# A nanobody against an S24/S26 family peptidase from Aureispira

The target peptidase has this sequence: MNNLAFYIQGNSMAPTISNGDMVICRELEPFESIEENELYAIITTSGIVMVKRIQKVRRNGNSQIIQLKLADDNQPEKSAFKIPTCNIRTLLKVEEKLTATA

The starting nanobody, numbered sequentially along the chain rather than by an antibody scheme, is: QVKLEESGGGLVQAGGSLRLSCAASERNSNIAFMAWFRQAPGAEREFVAVIDWSPGRTYYADSVKGRFTISRDNAKVTVYLQMNNLKREDTAVYFCAVIIRTRLYGRLVFDVYWGQGTQVTVSS

A model of the two together, with the target as the first chain:
Amino acid sequence: MNNLAFYIQGNSMAPTISNGDMVICRELEPFESIEENELYAIITTSGIVMVKRIQKVRRNGNSQIIQLKLADDNQPEKSAFKIPTCNIRTLLKVEEKLTATA
Amino acid sequence: QVKLEESGGGLVQAGGSLRLSCAASERNSNIAFMAWFRQAPGAEREFVAVIDWSPGRTYYADSVKGRFTISRDNAKVTVYLQMNNLKREDTAVYFCAVIIRTRLYGRLVFDVYWGQGTQVTVSS
Repeated sequence: MNNLAFYIQGNSMAPTISNGDMVICRELEPFESIEENELYAIITTSGIVMVKRIQKVRRNGNSQIIQLKLADDNQPEKSAFKIPTCNIRTLLKVEEKLTATA
Repeated sequence: QVKLEESGGGLVQAGGSLRLSCAASERNSNIAFMAWFRQAPGAEREFVAVIDWSPGRTYYADSVKGRFTISRDNAKVTVYLQMNNLKREDTAVYFCAVIIRTRLYGRLVFDVYWGQGTQVTVSS
């Protein structure tokens, strides 16, 4: 199972994840369900990397996931937006955090 | 692929000490961190300690500060965890991780490799 880590810039996921923290993420297994209200790293087809909370998973009539509702923890209602799954290259579950400290 | 080999686990009485070791299979100039995590039965894996490979700065979970010490030997590509004043709540499988600089889509990211884990059991 492939694991990637990223440094976080900014405070959109505060207080859960702060600027300068590193998150350790795991690629989802085949057919692994997406858990609502959990943290995920999203790599878009344009190469944008972001960490968000998935508030809602939308499925079509064949139970295929077609859209995710994503939000920032610092402003969960005001920040929410939807992304179609066809714009997502890679979805990884956030499993661990390394806090930036001195 | 980097392989990690943990050792040093075992059964120890409360108040006792153990020293864990974790050796990486090969040198890699891109190593950024090595770290220890643990997972108690029925619990999620949690962070214990991390060391910058250079310059060697250390960071600890609050639950182990003052009792545990992480250190490394750069030449052997090995990280150690000295665990003192062990408590029953320290009972867990301890996992080593190595965090290696790489690039993905032109961005600096990190590959993470996990060891198999070594059991630490603290009896009361």

All structures and binding effects described here come from computation, not measurement.

## CDR2 and the target's C-terminal tail

The Y59F candidate is predicted to bind about as well as the parent sequence, meaning the best design so far, here the starting one. Tyr59 in CDR2 rests against the target's Thr101, and phenylalanine does the same. The hydroxyl seems to add little here, and the parent sequence stays.

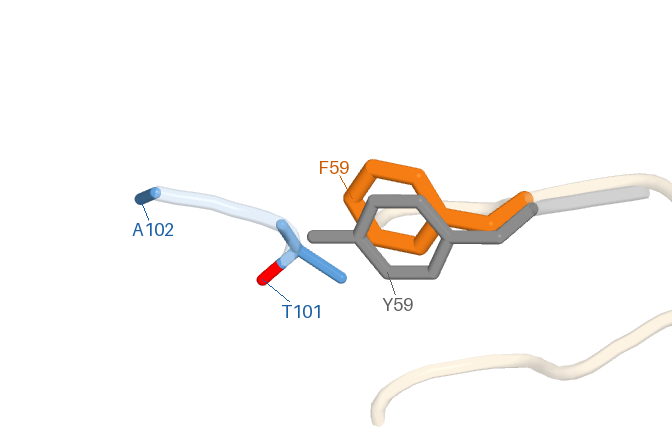
Y59F near the target's Thr101 and Ala102, with the old side chain in gray, the new one in orange and target residues in blue. The close-ups each come from a single predicted structure, whose polar contacts are dashed; only those that persist from model to model count as bonds in the text.

## CDR3 along the target's N-terminal strand

Between the parent sequence and the F110W candidate, the predicted better binder is the parent, by a wide margin. Phe110 in CDR3 makes a main-chain hydrogen bond with the target's Ala5 and lies against Ala5, Tyr7 and Met22. With tryptophan, no reliable complex emerges. The larger indole probably cannot fit while the two backbones stay paired.

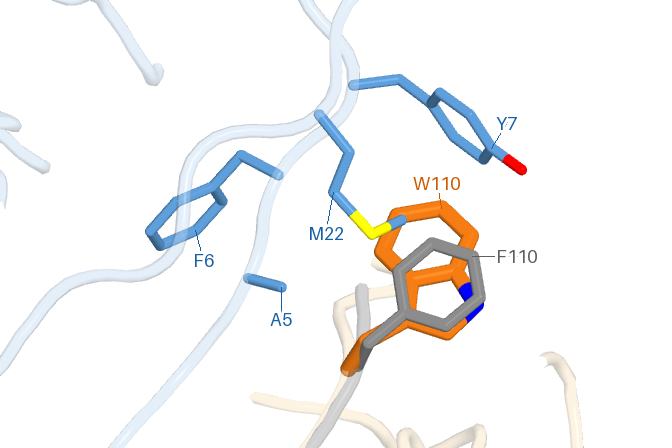
F110W with the target's Ala5, Phe6, Tyr7 and Met22.

The nanobody with V112P is predicted to fall far short of the parent sequence. Val112 continues the pairing, bonding backbone to backbone with the target's Asn3 and touching Asn3, Ala5 and Ile24. The proline candidate cannot be placed with confidence. Proline has no amide hydrogen and a restricted backbone, and either could disrupt strand pairing.

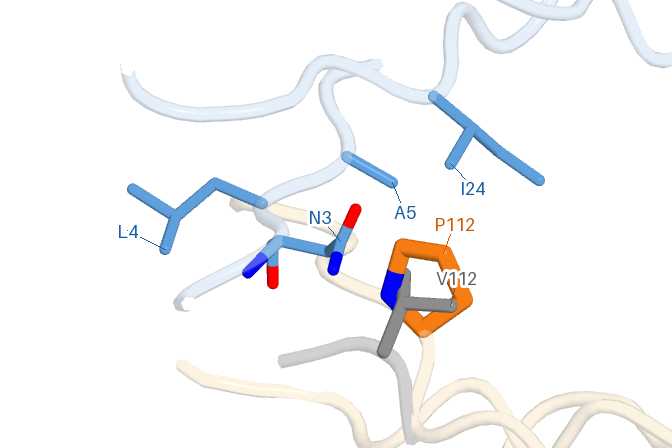
V112P laid onto the earlier design's pose, beside the target's Asn3, Leu4, Ala5 and Ile24.

L104S+F110Y gives a worse binder in the prediction. Leu104 in CDR3 only grazes the target's Leu4 and Ile43, and serine makes no lasting contact. Tyr110 keeps the backbone bond and all the neighbours that phenylalanine had. The lost leucine is the more visible change, but the two replacements are not separated.

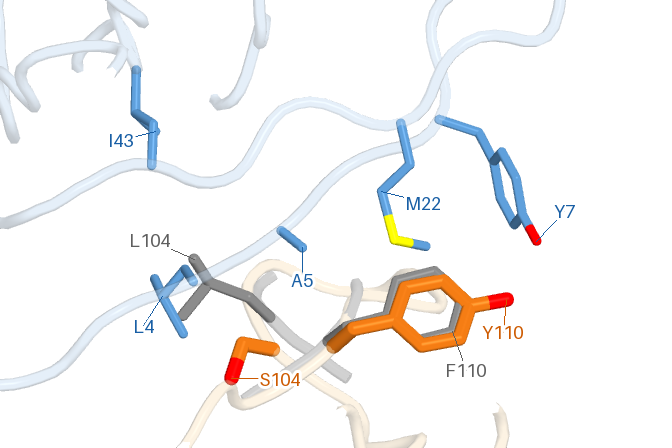
L104S+F110Y among the target's Leu4, Ala5, Tyr7, Met22 and Ile43.

Under R107N+F110Y, predicted binding is better. Arg107 in CDR3 lay against the target's Val49, whereas the shorter asparagine hydrogen-bonds to the backbone of Gly47. Tyr110 again preserves the contacts of phenylalanine, and the nanobody's Val112 now also reaches the target's Leu4.

Since F110Y appears in both a loss and a gain, its companion evidently matters. A compact amide meeting exposed backbone is a plausible source of the gain, though N107 is never tested alone. Both replacements enter the parent sequence.

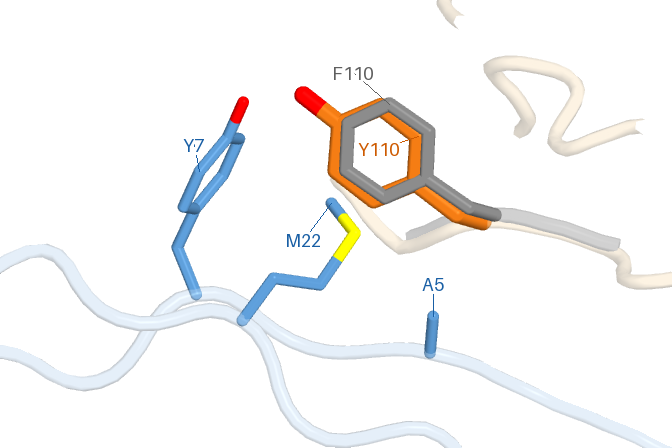
F110Y against the target's Ala5, Tyr7 and Met22.

## Around the target's Met22 and Leu98

The F33L candidate, set against the new parent sequence, is computed to be a roughly equivalent binder. Phe33 in CDR1 touches the target's Tyr7 and Met22, while leucine keeps only Met22. The contact with Tyr7 therefore looks dispensable, provided a hydrophobic side chain still meets the methionine. Phe33 stays.

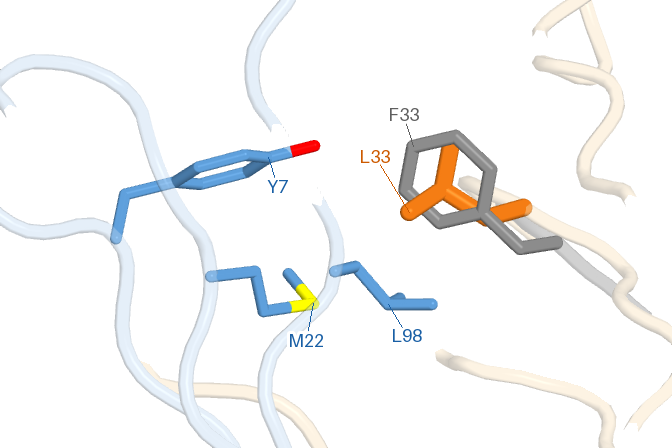
F33L near the target's Tyr7, Met22 and Leu98.

Of the parent sequence and the V50F+Y59R+I99L candidate, the prediction prefers the candidate. Val50 in CDR2 scarcely reached the target's Leu98, and the larger phenylalanine settles against it. Where Tyr59 simply touched Thr101, arginine lies along the target's Ala100 and Thr101, hydrogen-bonding to Thr101 and to the Ala100 backbone. Leu99 in CDR3 keeps the contact that isoleucine had with the target's Met22.

Elsewhere, the nanobody's Tyr105 gains contact with the target's Gly47 and a hydrogen bond to Arg89, while framework Trp114 leaves the target's Glu96. Fuller hydrophobic contact and a polar hold on the tail could both contribute. All three replacements are carried forward.

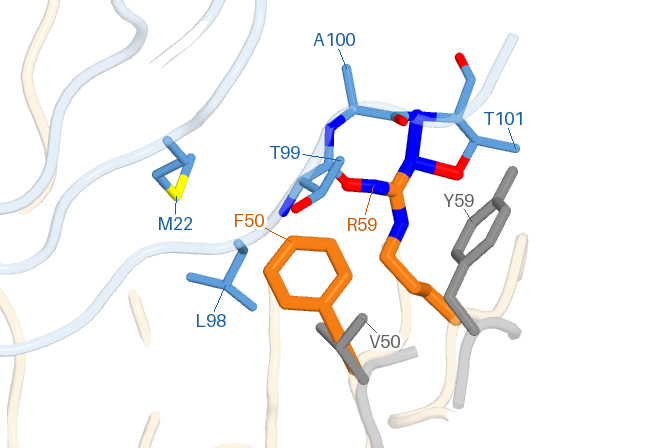
V50F and Y59R with the target's Met22 and its Leu98 to Thr101 stretch.

## The paired strand and its flanks

With V112P, the updated nanobody is expected to underperform the parent sequence badly. Val112 still pairs with the backbone of the target's Asn3 and touches Asn3, Leu4, Ala5 and Ile24, and proline again yields no trustworthy pose. The gains elsewhere apparently cannot make up for disturbing this strand.

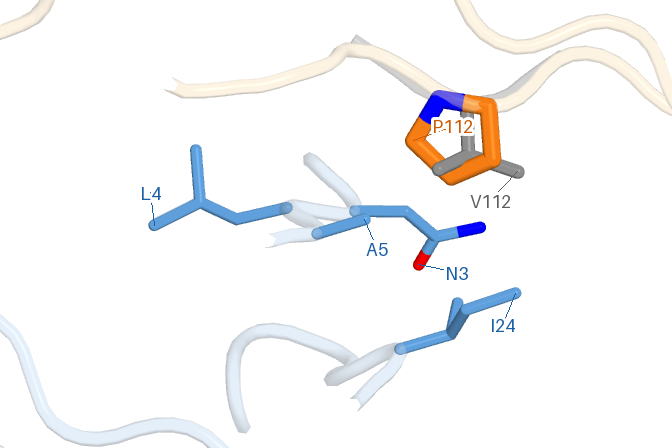
V112P beside the target's Asn3, Leu4, Ala5 and Ile24.

R59H+Y110F produces a much worse predicted binder. Histidine, shorter than arginine, loses the hydrogen bonds to the target's Ala100 and Thr101 and only brushes those residues. Phe110 retains the backbone bond to the target's Ala5 and the same neighbours as tyrosine. The contacts point toward position 59, although a cost from removing the Tyr110 hydroxyl cannot be excluded.

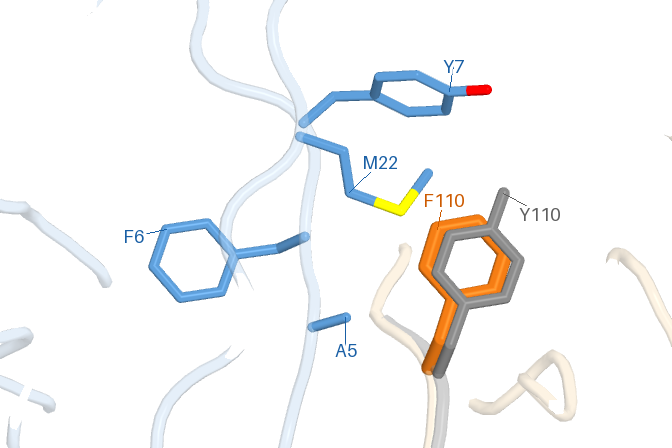
Y110F with the target's Ala5, Phe6, Tyr7 and Met22.

Under R59M+L99G+Y105H, modelled binding is worse. Met59 lies along the target's Leu98, Thr99 and Ala100 but makes none of arginine's hydrogen bonds. Glycine at the nanobody's position 99 gives up the target's Met22. His105 in CDR3 keeps Gly47 and the hydrogen bond to Arg89, yet loses Ile43.

The nanobody's Phe33 and Val112 also slip away from the target's Tyr7 and Leu4, respectively. With polar and hydrophobic contacts lost together, no single replacement can be blamed.

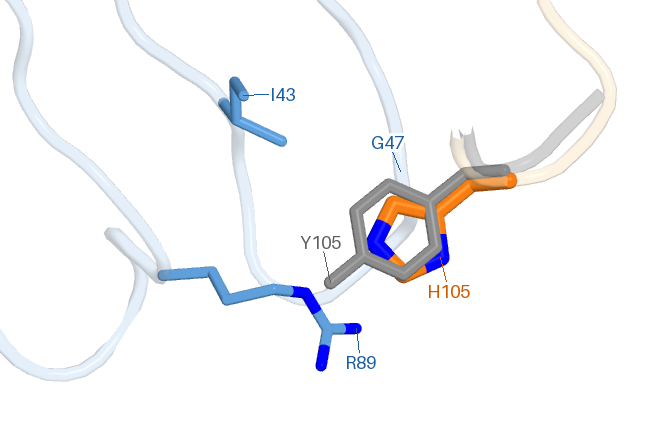
Y105H beside the target's Ile43, Gly47 and Arg89.

The D111R candidate is predicted to be a stronger binder than the parent sequence. Position 111 lies between the two CDR3 residues that pair with the target's strand. Aspartate only skims the target's Asn3 and Leu4, and arginine just as lightly skims Asn2, Asn3 and Leu4.

These contacts do not explain the gain. Arginine suits an extended strand better than aspartate does, and the charge reversal may matter, but both ideas are conjecture. D111R joins the parent sequence.

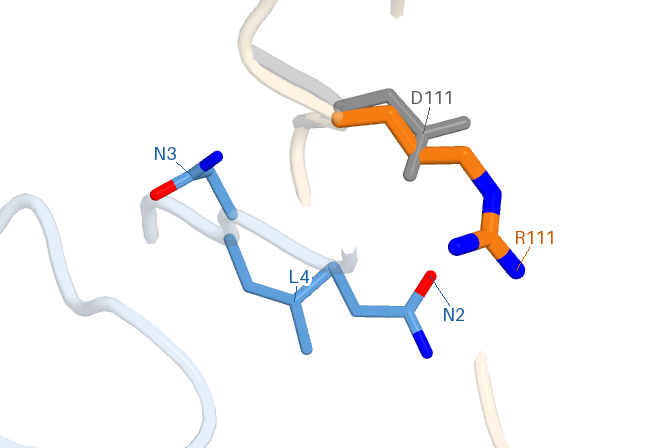
D111R near the target's Asn2, Asn3 and Leu4.

Between the parent sequence and L99V+L108V+Y110Q, the prediction strongly favors the parent. The smaller Val99 loses the target's Met22 and only grazes Ala5, and Val108 gives up leucine's faint contact with the target's Phe6. Gln110 keeps the backbone bond and still meets Ala5 and Tyr7, but it too loses Met22.

The rest of the interface shifts. The nanobody's Phe33 leaves Tyr7, Leu104 reaches the target's Asn2, and Tyr105 trades its Gly47 contact and Arg89 hydrogen bond for Thr90 and a bond to Asn2. Uncovering Met22 is a likely cost, and the intact backbone bond is not enough to offset the combined changes.

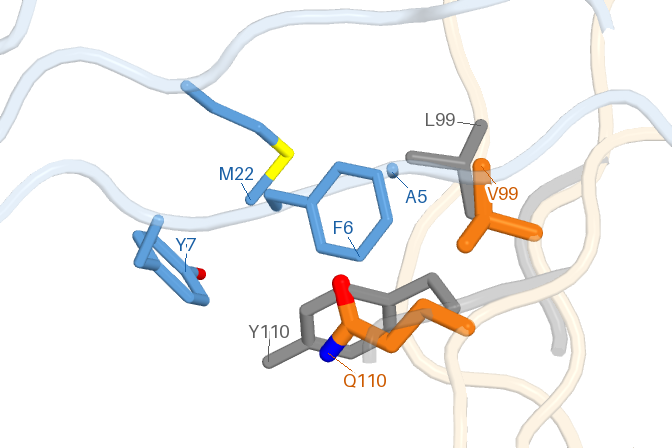
L99V and Y110Q with the target's Ala5, Phe6, Tyr7 and Met22.

## The hydrophobic face, the tail and the target's Gly47

The nanobody with F50I+L99Q+L104Q is predicted to bind far less well than the parent sequence. Phe50 had covered the target's Leu98, Leu99 had met Met22, and Leu104 had brushed Leu4 and Ile43. The candidate has no dependable pose, so its contacts cannot be read. Shrinking one hydrophobic side chain and making two others polar plausibly removes too much nonpolar surface.

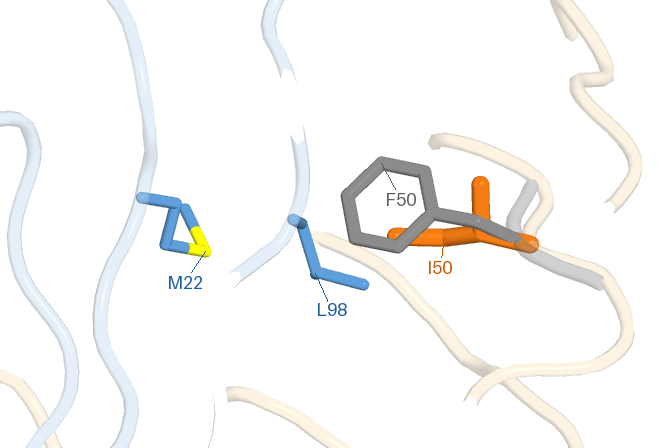
F50I laid onto the earlier design's pose, near the target's Met22 and Leu98.

F33P+F50N+N107M gives a far worse binder in the model. Pro33 loses the target's Met22 and hardly reaches Tyr7. Asn50 makes only glancing contact with the target's Leu98, Thr99 and Thr101. Met107 lies against Ile43 and Val49, whereas asparagine touched Val49 and bonded to the Gly47 backbone.

In this parent sequence, Arg59 hydrogen-bonds to the backbone of the target's Thr99. That bond disappears, as do the Gly47 contact and Arg89 bond of the nanobody's Tyr105. New contacts from its Arg57, Arg59 and Leu99 evidently do not compensate.

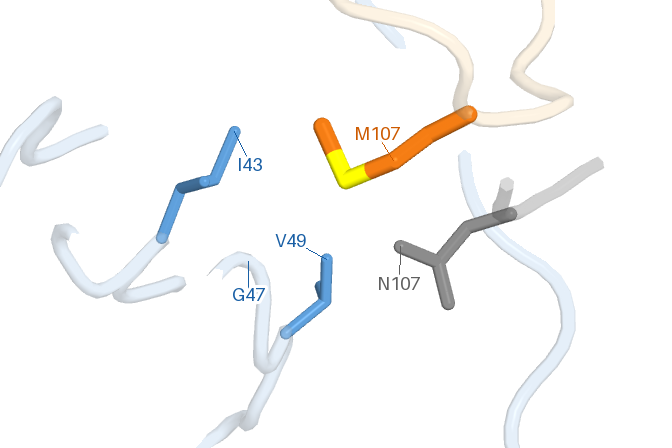
N107M with the target's Ile43, Gly47 and Val49.

Under R59Y+Y105F, computed binding is worse. Tyr59 loses arginine's bond to the backbone of the target's Thr99 and just brushes Ala100. Phe105 keeps tyrosine's contacts with the target's Ile43, Gly47 and Arg89, but without a hydroxyl it cannot hydrogen-bond to Arg89. Each replacement removes a polar interaction, and either or both may account for the drop.

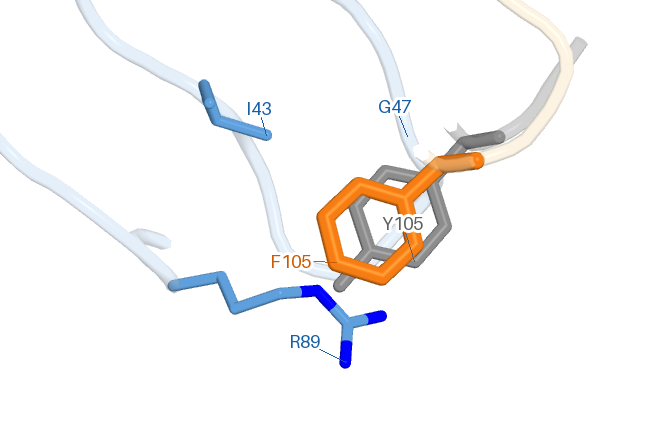
Y105F beside the target's Ile43, Gly47 and Arg89.

## The CDR2 loop and the middle of CDR3

The P55T candidate, set against the parent sequence, is predicted to be an essentially equivalent binder. Neither proline nor threonine at this CDR2 position keeps contact with the target, and the nanobody's Arg59 picks up Thr101 without apparent benefit. The tolerance fits a position outside the interface, and Pro55 is retained.

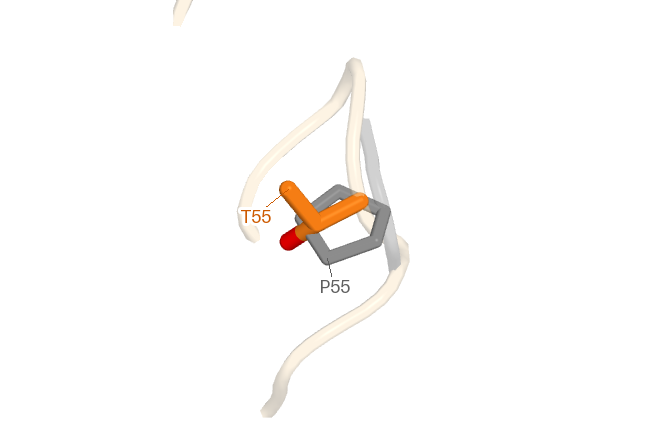
P55T, with no target residue close enough to be drawn.

Of the parent sequence and the V109P candidate, the parent is by far the better predicted binder. Val109 in CDR3 touches the target's Phe6. Proline keeps that contact and adds Leu4, and the nanobody's Arg111 gains a hydrogen bond to the target's Asn2.

However, framework Arg45 loses its salt bridge to the target's Glu95, and Tyr105 loses contact with Gly47 and Arg89. A rigid proline next to the paired strand probably alters how the nanobody sits, so local gains come with losses farther away.

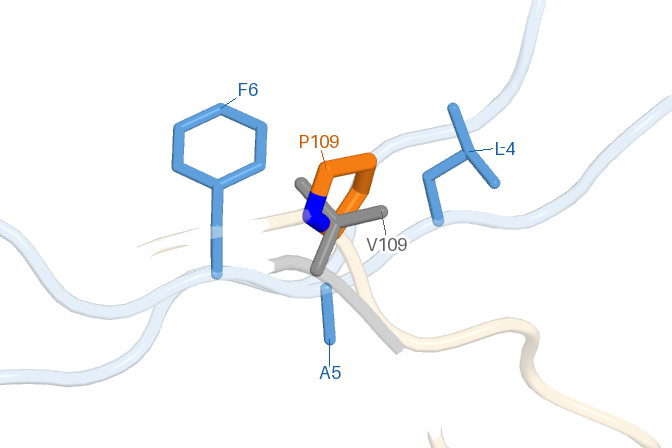
V109P beside the target's Leu4, Ala5 and Phe6.

The nanobody with N107L+Y110M is expected to underperform the parent sequence. Leu107 touches the target's Gly47 and Val49, but its side chain cannot make asparagine's hydrogen bond. Met110 keeps the backbone bond and the contacts with the target's Ala5, Tyr7 and Met22.

The nanobody's Leu104 gains Leu4 and Arg111 bonds to Asn2, while Tyr105 loses Gly47 and its bond to Arg89. As with Met107, a nonpolar residue here coincides with Tyr105 loosening, which suggests that Asn107 helps position the loop. Losing the ring at 110 may also contribute.

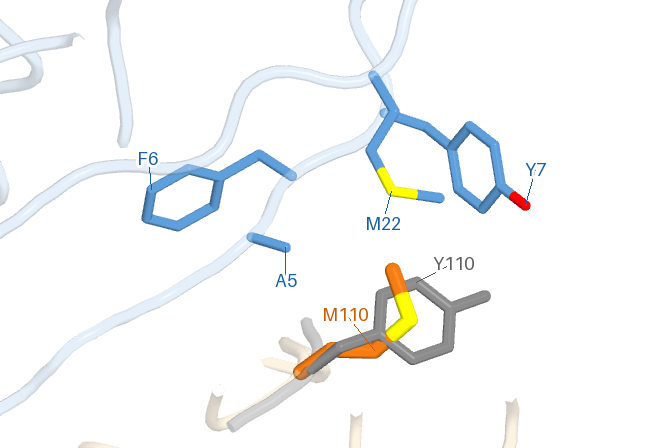
Y110M against the target's Ala5, Phe6, Tyr7 and Met22.

## What the target wants from a binder

The best design carries V50F+Y59R+I99L+R107N+F110Y+D111R. It has a confidently modelled interface and is predicted to bind far better than the starting nanobody.

Its sequence is: QVKLEESGGGLVQAGGSLRLSCAASERNSNIAFMAWFRQAPGAEREFVAFIDWSPGRTRYADSVKGRFTISRDNAKVTVYLQMNNLKREDTAVYFCAVLIRTRLYGNLVYRVYWGQGTQVTVSS

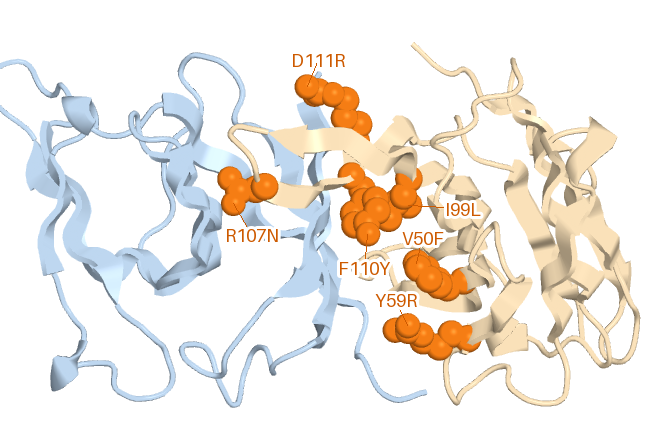
The whole final complex, with the target in pale blue, the nanobody in pale orange and the side chains that differ from the start as orange spheres.

The predictions favor a CDR3 that pairs with the target's N-terminal strand, with Tyr110 bonded to Ala5 and Val112 to Asn3. Position 110 suits tyrosine or phenylalanine, and arginine is preferred to aspartate at 111 for reasons the contacts leave open.

They also favor hydrophobic cover for the target's Met22, from nanobody positions 33, 99 and 110, and for its Leu98, from Phe50 and framework Phe37 and Phe47. Framework Arg45 forms salt bridges with the target's Glu95 and Glu96, though it was never varied. At the edges, the preferred side chains make hydrogen bonds: Arg59 to the backbone of the target's tail, Asn107 to the Gly47 backbone, and Tyr105 to Arg89. Support for these, and for positions 50 and 99, comes from combined replacements, so their individual shares are uncertain.

The clearest things to avoid are proline at 109 or 112 and tryptophan at 110, each of which causes a large predicted loss on its own. Candidates that combine replacements and put small or polar residues against the target's Met22 or Leu98, or that remove the hydrogen bonds at the edges, also fare poorly in the predictions.